An acidic surface interspersed with nonpolar patches poses a mixed chemical problem: a binder must accommodate carboxylates, which are costly to strip of water, while also fitting the aliphatic and aromatic side chains between them. The largely helical site on UPF0122 protein DWY25_06105 from Holdemania is such a surface.

Target sequence: MSDKELAQTERMNLLIDFYGTLLTEKQRTILDYYFQEDYSLSEIAELQQTSRSAVYDLLKRCEKILEDYESKLHLLRHYQVRIAQYEKLKALHIAEVDALVEVCMQTE

Starting minibinder, 94 residues: GRRERILQRRIDRLLARGEYFFERHAAPEDSGSVISPLPYNRLVRYHARIADAIDELLRRFGSSSRRTRRLVRRFRRLRERLIRAFRRRGLPTV

The two are predicted to dock like this:
Amino acid sequence: MSDKELAQTERMNLLIDFYGTLLTEKQRTILDYYFQEDYSLSEIAELQQTSRSAVYDLLKRCEKILEDYESKLHLLRHYQVRIAQYEKLKALHIAEVDALVEVCMQTE
Amino acid sequence: GRRERILQRRIDRLLARGEYFFERHAAPEDSGSVISPLPYNRLVRYHARIADAIDELLRRFGSSSRRTRRLVRRFRRLRERLIRAFRRRGLPTV
Repeated sequence: MSDKELAQTERMNLLIDFYGTLLTEKQRTILDYYFQEDYSLSEIAELQQTSRSAVYDLLKRCEKILEDYESKLHLLRHYQVRIAQYEKLKALHIAEVDALVEVCMQTE
Repeated sequence: GRRERILQRRIDRLLARGEYFFERHAAPEDSGSVISPLPYNRLVRYHARIADAIDELLRRFGSSSRRTRRLVRRFRRLRERLIRAFRRRGLPTV
């Protein structure tokens, strides 16, 4: 797999983690098959008793929905900023700060 | 056969995805870098999915194929790295 394909899979899985509860069960199932389980379009079509083209169309709609949520809510982007700050704070090596960072990380 | 190769290729892609995610979110395994619950849970899920797929490959076709044995070794290596990364940070291991 190319680095670009791997990066897109990473991104989609992170968006599913943030926004997946806003999707229907059918949408979550197809995203999990494709991005988590790595089933092919043809295998998903067989599992769902539909055509390969219908699977592709549904996946593309789901990807657009996830990107639209992120474009408005920025949960993934803001998470990444917070993680970078936590790493900086831990680098101070102050036990009281480390304890506070640990509390914040439990909410991530 | 053909069905064995299909499953081997799927496991290869799952490993590539899991290894990539590990490098982005958990490597180097002996650092004190942050692994928050979201990437931690995703890595645990990758481990589980790859383990299940390898179990299916072995159940259906055995370990006679060099490619199968290579995939198993690659998974064991990733698993060892996950365990080290999680232990270093005080997280439950796989």

The binder meets the site with its first two helices and the loop between them. All structures are modelled, and effects on binding are judged by a computed interface score rather than by experiment. Each mutant carries substitutions in the binder and is compared with the template, the best design up to that point.

## R49I

R49I, in helix 2, is predicted to be strongly beneficial. Arg49 forms a salt bridge with target Glu37, whereas Ile49 lies against both Gln36 and Glu37. A compact nonpolar group covering these side chains may be worth more than an ion pair that competes with water. This mutant becomes the template.

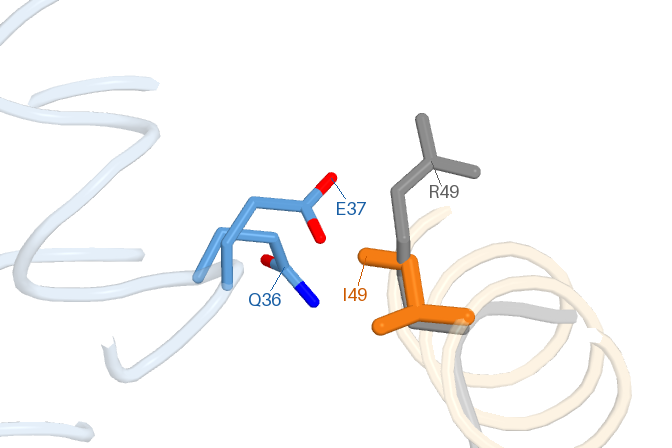
R49I, with the old side chain in gray, the new one in orange and target Gln36 and Glu37 in blue. Here and below, any dashes link polar atoms that lie close in one sampled model; a bond that most other predictions lack is treated as absent in the text.

## L38F and I49R

Combining L38F with I49R gives a mutant that ranks lower. In helix 2, Phe38 keeps the leucine's contacts with target Asp17 and Phe18 and adds Tyr79 and Glu108, while Arg49 regains its salt bridge but leaves target Gln36. The reversion could account for the decline, so the phenylalanine's own effect is unresolved.

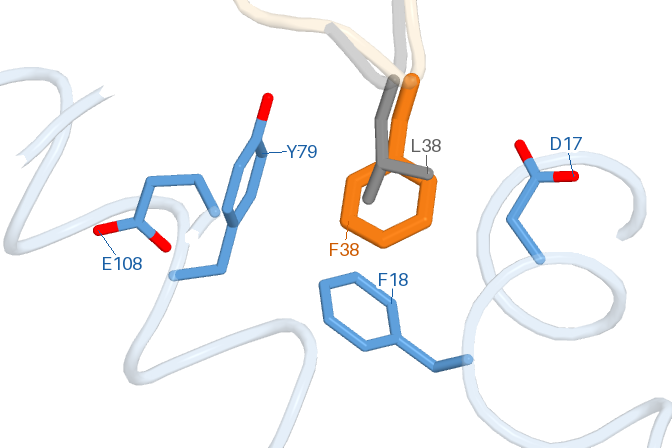
L38F beside target Asp17, Phe18, Tyr79 and Glu108.

## V34I

The loop substitution V34I is predicted to be neutral. Isoleucine retains the contacts with target Glu87 and Met105, including a backbone hydrogen bond to Glu87, and also reaches Tyr86 and Lys90. The added reach brings no evident gain, and the template keeps valine.

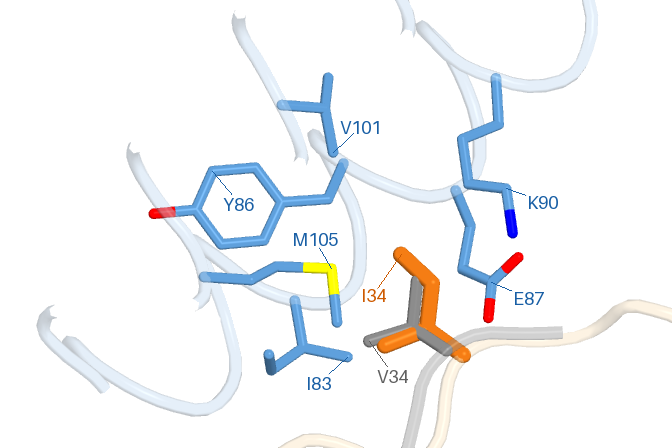
V34I among target Tyr86, Glu87, Lys90 and Met105.

## I6S and R45M

Together, I6S and R45M underperform in silico. Position 6 in helix 1 has no persistent target contact either way, and Met45 in helix 2 rests against target Gln36 as arginine does. Serine's lower helix propensity or the loss of arginine's polar group could be responsible, but neither is tested alone.

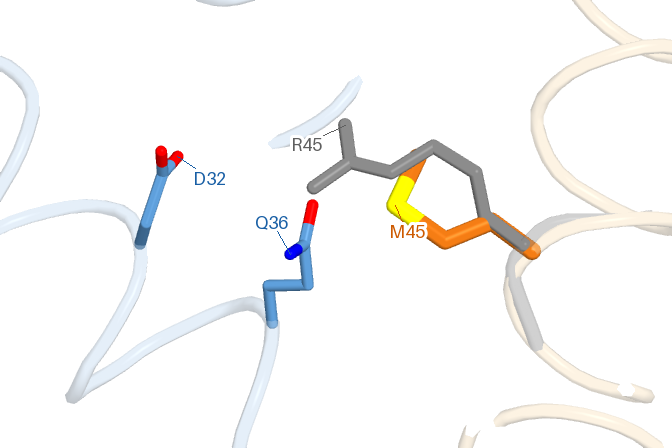
R45M near target Asp32 and Gln36.

## P39A

With P39A, early in helix 2, the design ranks higher. Proline and alanine both only graze target Tyr79, so direct contact does not explain the gain. Nearby, binder Val34, Ser36 and Pro37 gain packing against target Lys90, Tyr79 and Met105, respectively, although Ser36 leaves target Glu108 and binder Arg42 loses a hydrogen bond to target Asn13. Removing the proline ring may let the adjoining loop settle differently. Ala39 is carried forward.

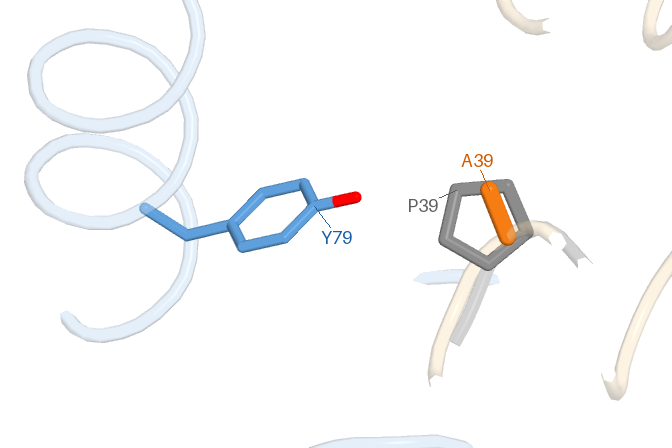
P39A next to target Tyr79.

## G32D and S36W

The loop pair G32D and S36W is far inferior by the score. Trp36 spreads across target Tyr79, Ile83, Tyr86, Glu87 and Met105, but the serine's hydrogen bond to Tyr79 disappears, and binder Val34 loses target Ile83 and Glu87. Asp32 finds no lasting partner. Crowding by the indole is plausible, though the aspartate may contribute.

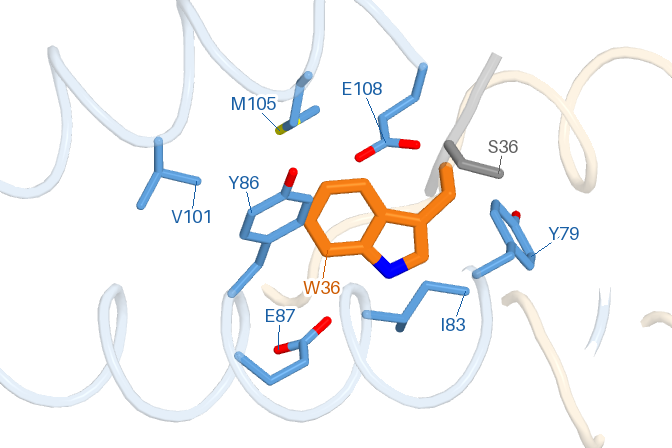
S36W among target Tyr79, Ile83, Tyr86, Glu87 and Met105.

## L14W

In helix 1, L14W is predicted to be strongly deleterious. Leu14 sits against target Glu37 and Asp38, whereas tryptophan shifts to Gln36 and Glu37. Binder Arg10 loses its salt bridge to target Glu37, and binder Arg17 its hydrogen bond to the target Tyr34 backbone, suggesting that the large ring disturbs its polar neighbours.

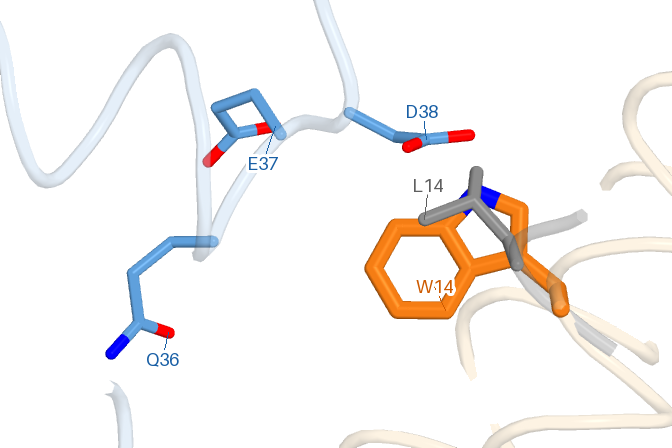
L14W beside target Gln36, Glu37 and Asp38.

## S36F

S36F alone ranks far lower. Like tryptophan, phenylalanine trades the hydrogen bond to target Tyr79 for broader packing, and binder Val34 again loses target Ile83 and Glu87. An aromatic ring here is thus enough for a large penalty, probably because the loop fits best around a small polar residue.

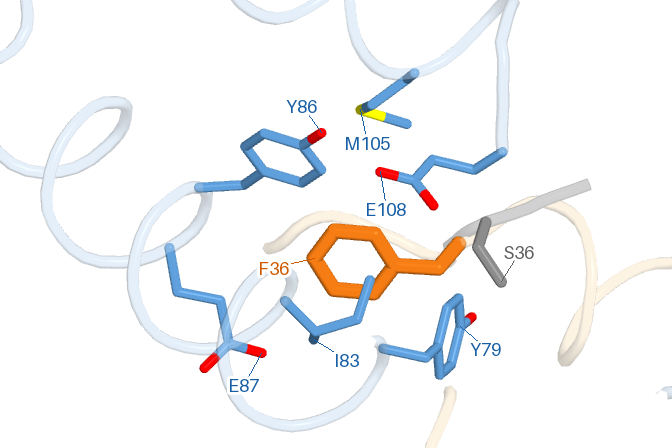
S36F among target Tyr79, Ile83, Tyr86 and Met105.

## S33Y

The S33Y mutant ranks about level with the template. Tyrosine turns a glancing loop contact with target Glu87 into fuller packing, but covering this carboxylate apparently adds little. Serine is retained.

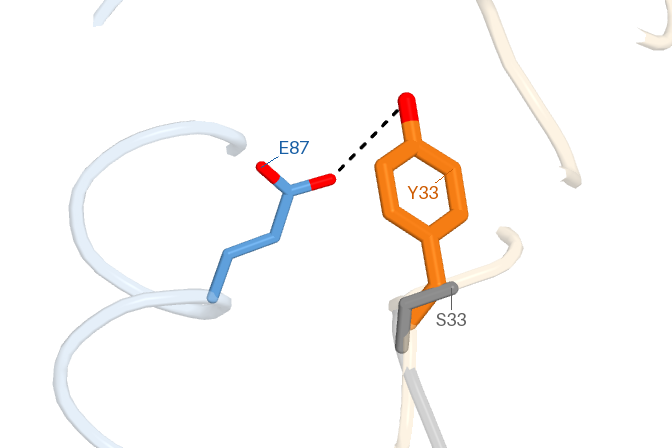
S33Y next to target Glu87.

## I49K

I49K underperforms the template in silico. Lysine forms a salt bridge with target Glu37 but gives up Gln36, and binder Arg45 also loses its hydrogen bond and packing with that glutamine. As with arginine at position 49, charge pairing seems a poor exchange for the fit of isoleucine.

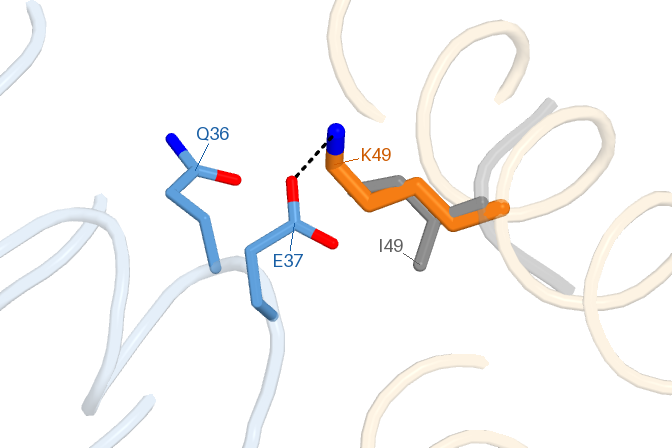
I49K beside target Gln36 and Glu37.

## L14F

By the score, L14F is inferior. Phenylalanine keeps target Glu37 and Asp38 and adds Gln36, yet further along helix 1, binder Arg17 and His25 lose hydrogen bonds and Phe21 parts from target Leu14. Both aromatic replacements therefore suggest that extra bulk here unsettles the helix's seating.

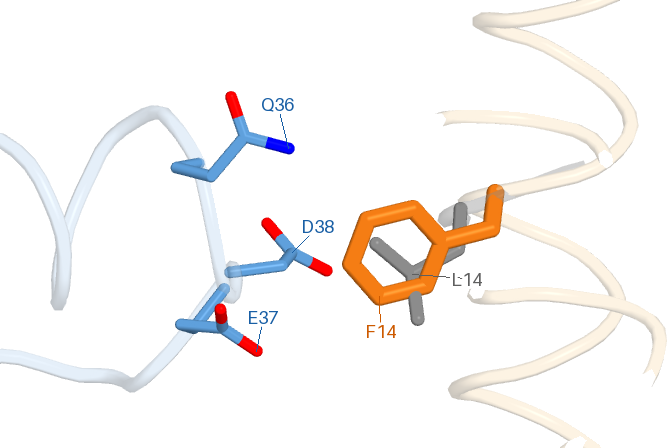
L14F beside target Gln36, Glu37 and Asp38.

## P37K and A39D

Introducing P37K with A39D is predicted to be highly deleterious. Pro37, at the start of helix 2, rests against target Met105 and Glu108, which lysine only brushes. Asp39 gains a hydrogen bond to target Tyr79, while several helix 1 contacts lapse. Lost proline packing is a plausible cause, but the two effects cannot be separated.

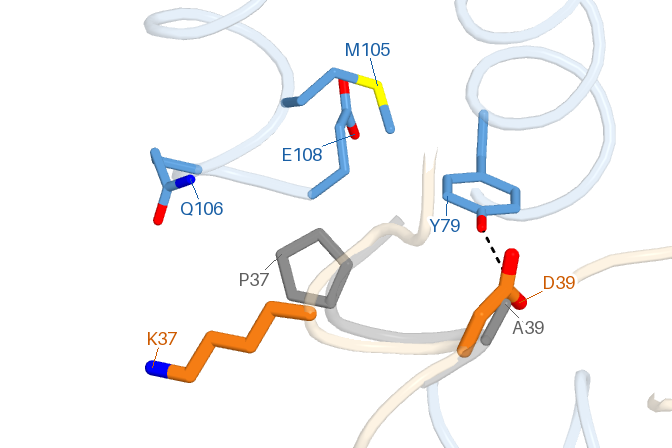
P37K and A39D with target Tyr79, Met105, Gln106 and Glu108.

## L38D

L38D ranks far below the template. Leu38 contacts target Asp17, Phe18 and Tyr79, whereas the mutant cannot be placed reliably on the target. Aspartate would remove nonpolar surface from the aromatic rings and bring a like charge near Asp17, a likely explanation.

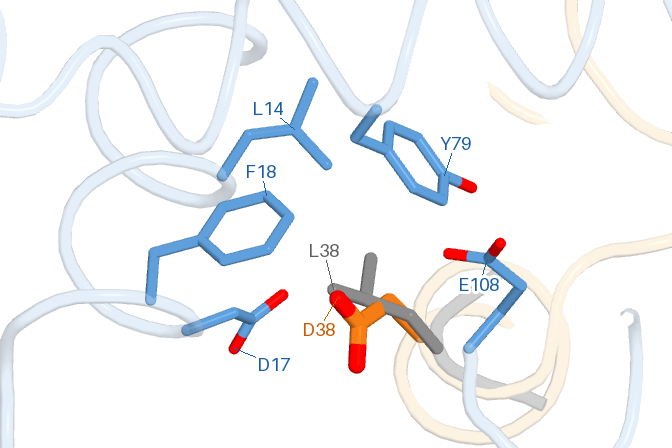
L38D overlaid on the template's pose, with target Asp17, Phe18 and Tyr79.

## R13Y

The helix 1 substitution R13Y is predicted to be deleterious. Tyrosine preserves packing with target Met1 and Asp38 but cannot replace the salt bridge to Asp38. Binder Arg42 also loses a hydrogen bond to the target Asn13 backbone. Positive charge appears useful at binder position 13, in contrast to position 49.

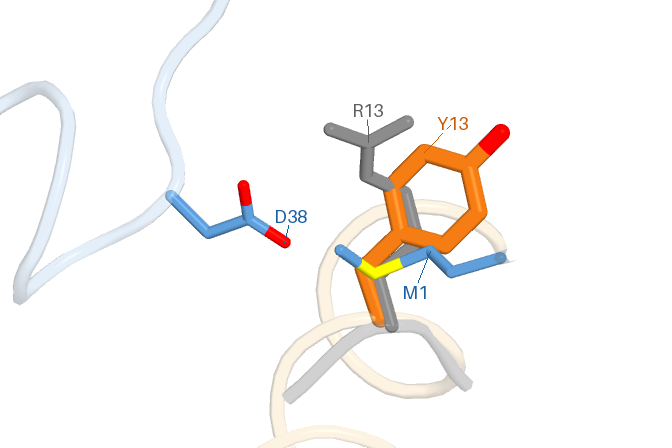
R13Y near target Met1 and Asp38.

## F21P

F21P underperforms by a wide margin in silico. Phe21 lies against target Glu10 and Leu14, and with proline the model gives no dependable binding arrangement. Proline removes both the aromatic surface and a backbone hydrogen-bond donor within helix 1, and either loss could matter.

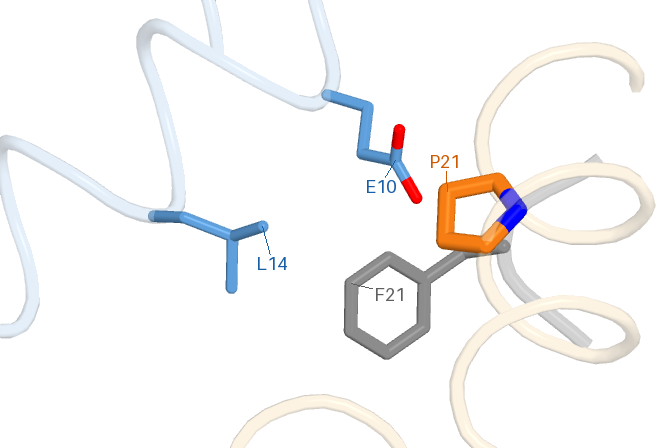
F21P overlaid on the template's pose, with target Glu10 and Leu14.

## R17Q and R89H

The mutant carrying R17Q and R89H outperforms the template in silico. Gln17 replaces the salt bridge to target Asp38 with a hydrogen bond, gives up bonds to the Tyr34 and Phe35 backbone, and adds Leu6 to its contacts with Met1 and Thr9. Binder Arg13 gains a salt bridge to target Glu5. Position 89, in helix 3, has no sustained target contact, which makes Gln17 the likelier contributor without isolating it. Both substitutions enter the template.

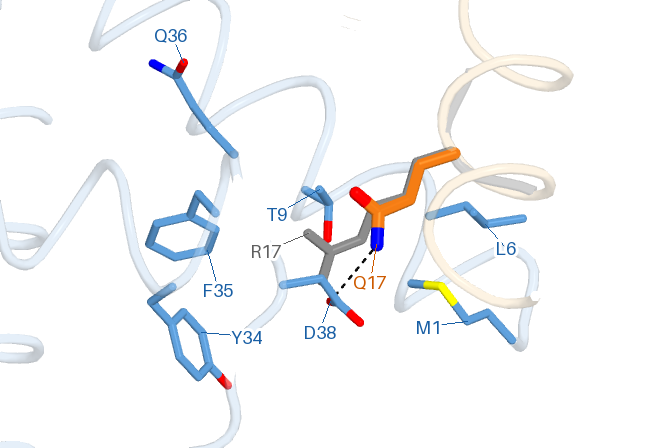
R17Q among target Met1, Leu6, Thr9, Tyr34, Phe35 and Asp38.

## G32R and I49D

G32R paired with I49D is markedly inferior by the score. In the template, Gly32 skims the target around Glu87 and Lys90, and Ile49 covers target Gln36 and Glu37. The mutant's placement is too uncertain to assign contacts. Asp49 may repel target Glu37, and arginine may crowd the loop, but neither is isolated.

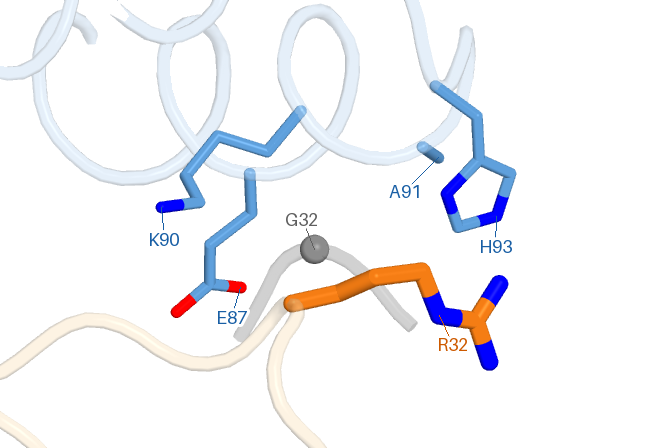
G32R near target Glu87, Lys90, Ala91 and His93.

## Final design and site preferences

The best design carries R17Q, P39A, R49I and R89H. It ranks far higher than the start, and its interface is predicted with confidence.

Final sequence: GRRERILQRRIDRLLAQGEYFFERHAAPEDSGSVISPLAYNRLVRYHAIIADAIDELLRRFGSSSRRTRRLVRRFRRLRERLIRAFRRHGLPTV

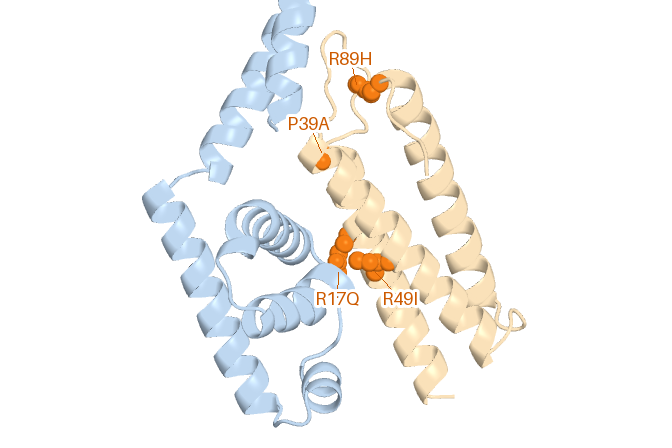
The final complex, with the target in pale blue, the binder in pale orange and side chains that differ from the start as orange spheres.

The predictions favor a binder that pairs charges selectively. Binder Arg10, Arg13, Arg24 and Arg42 meet target Glu37, Asp38, Glu10 and Asp17, respectively, although only Arg13 is probed by substitution. Nonpolar packing comes from binder Leu14 beside target Asp38, Phe21 against target Leu14, Leu38 against target Phe18 and Tyr79, and Ile49 over target Gln36 and Glu37. Around the loop, the favored arrangement has valine or isoleucine at 34, a small hydrogen-bonding serine at 36, proline retained at 37 and alanine at 39. Glutamine is favored at 17, at least alongside His89.

The predictions disfavor aromatic bulk at binder positions 14 and 36, charge at 49, aspartate at 38, proline at 21 and tyrosine in place of Arg13. Overall, they favor side chains that fit without displacing their neighbours over those that simply touch more of the target.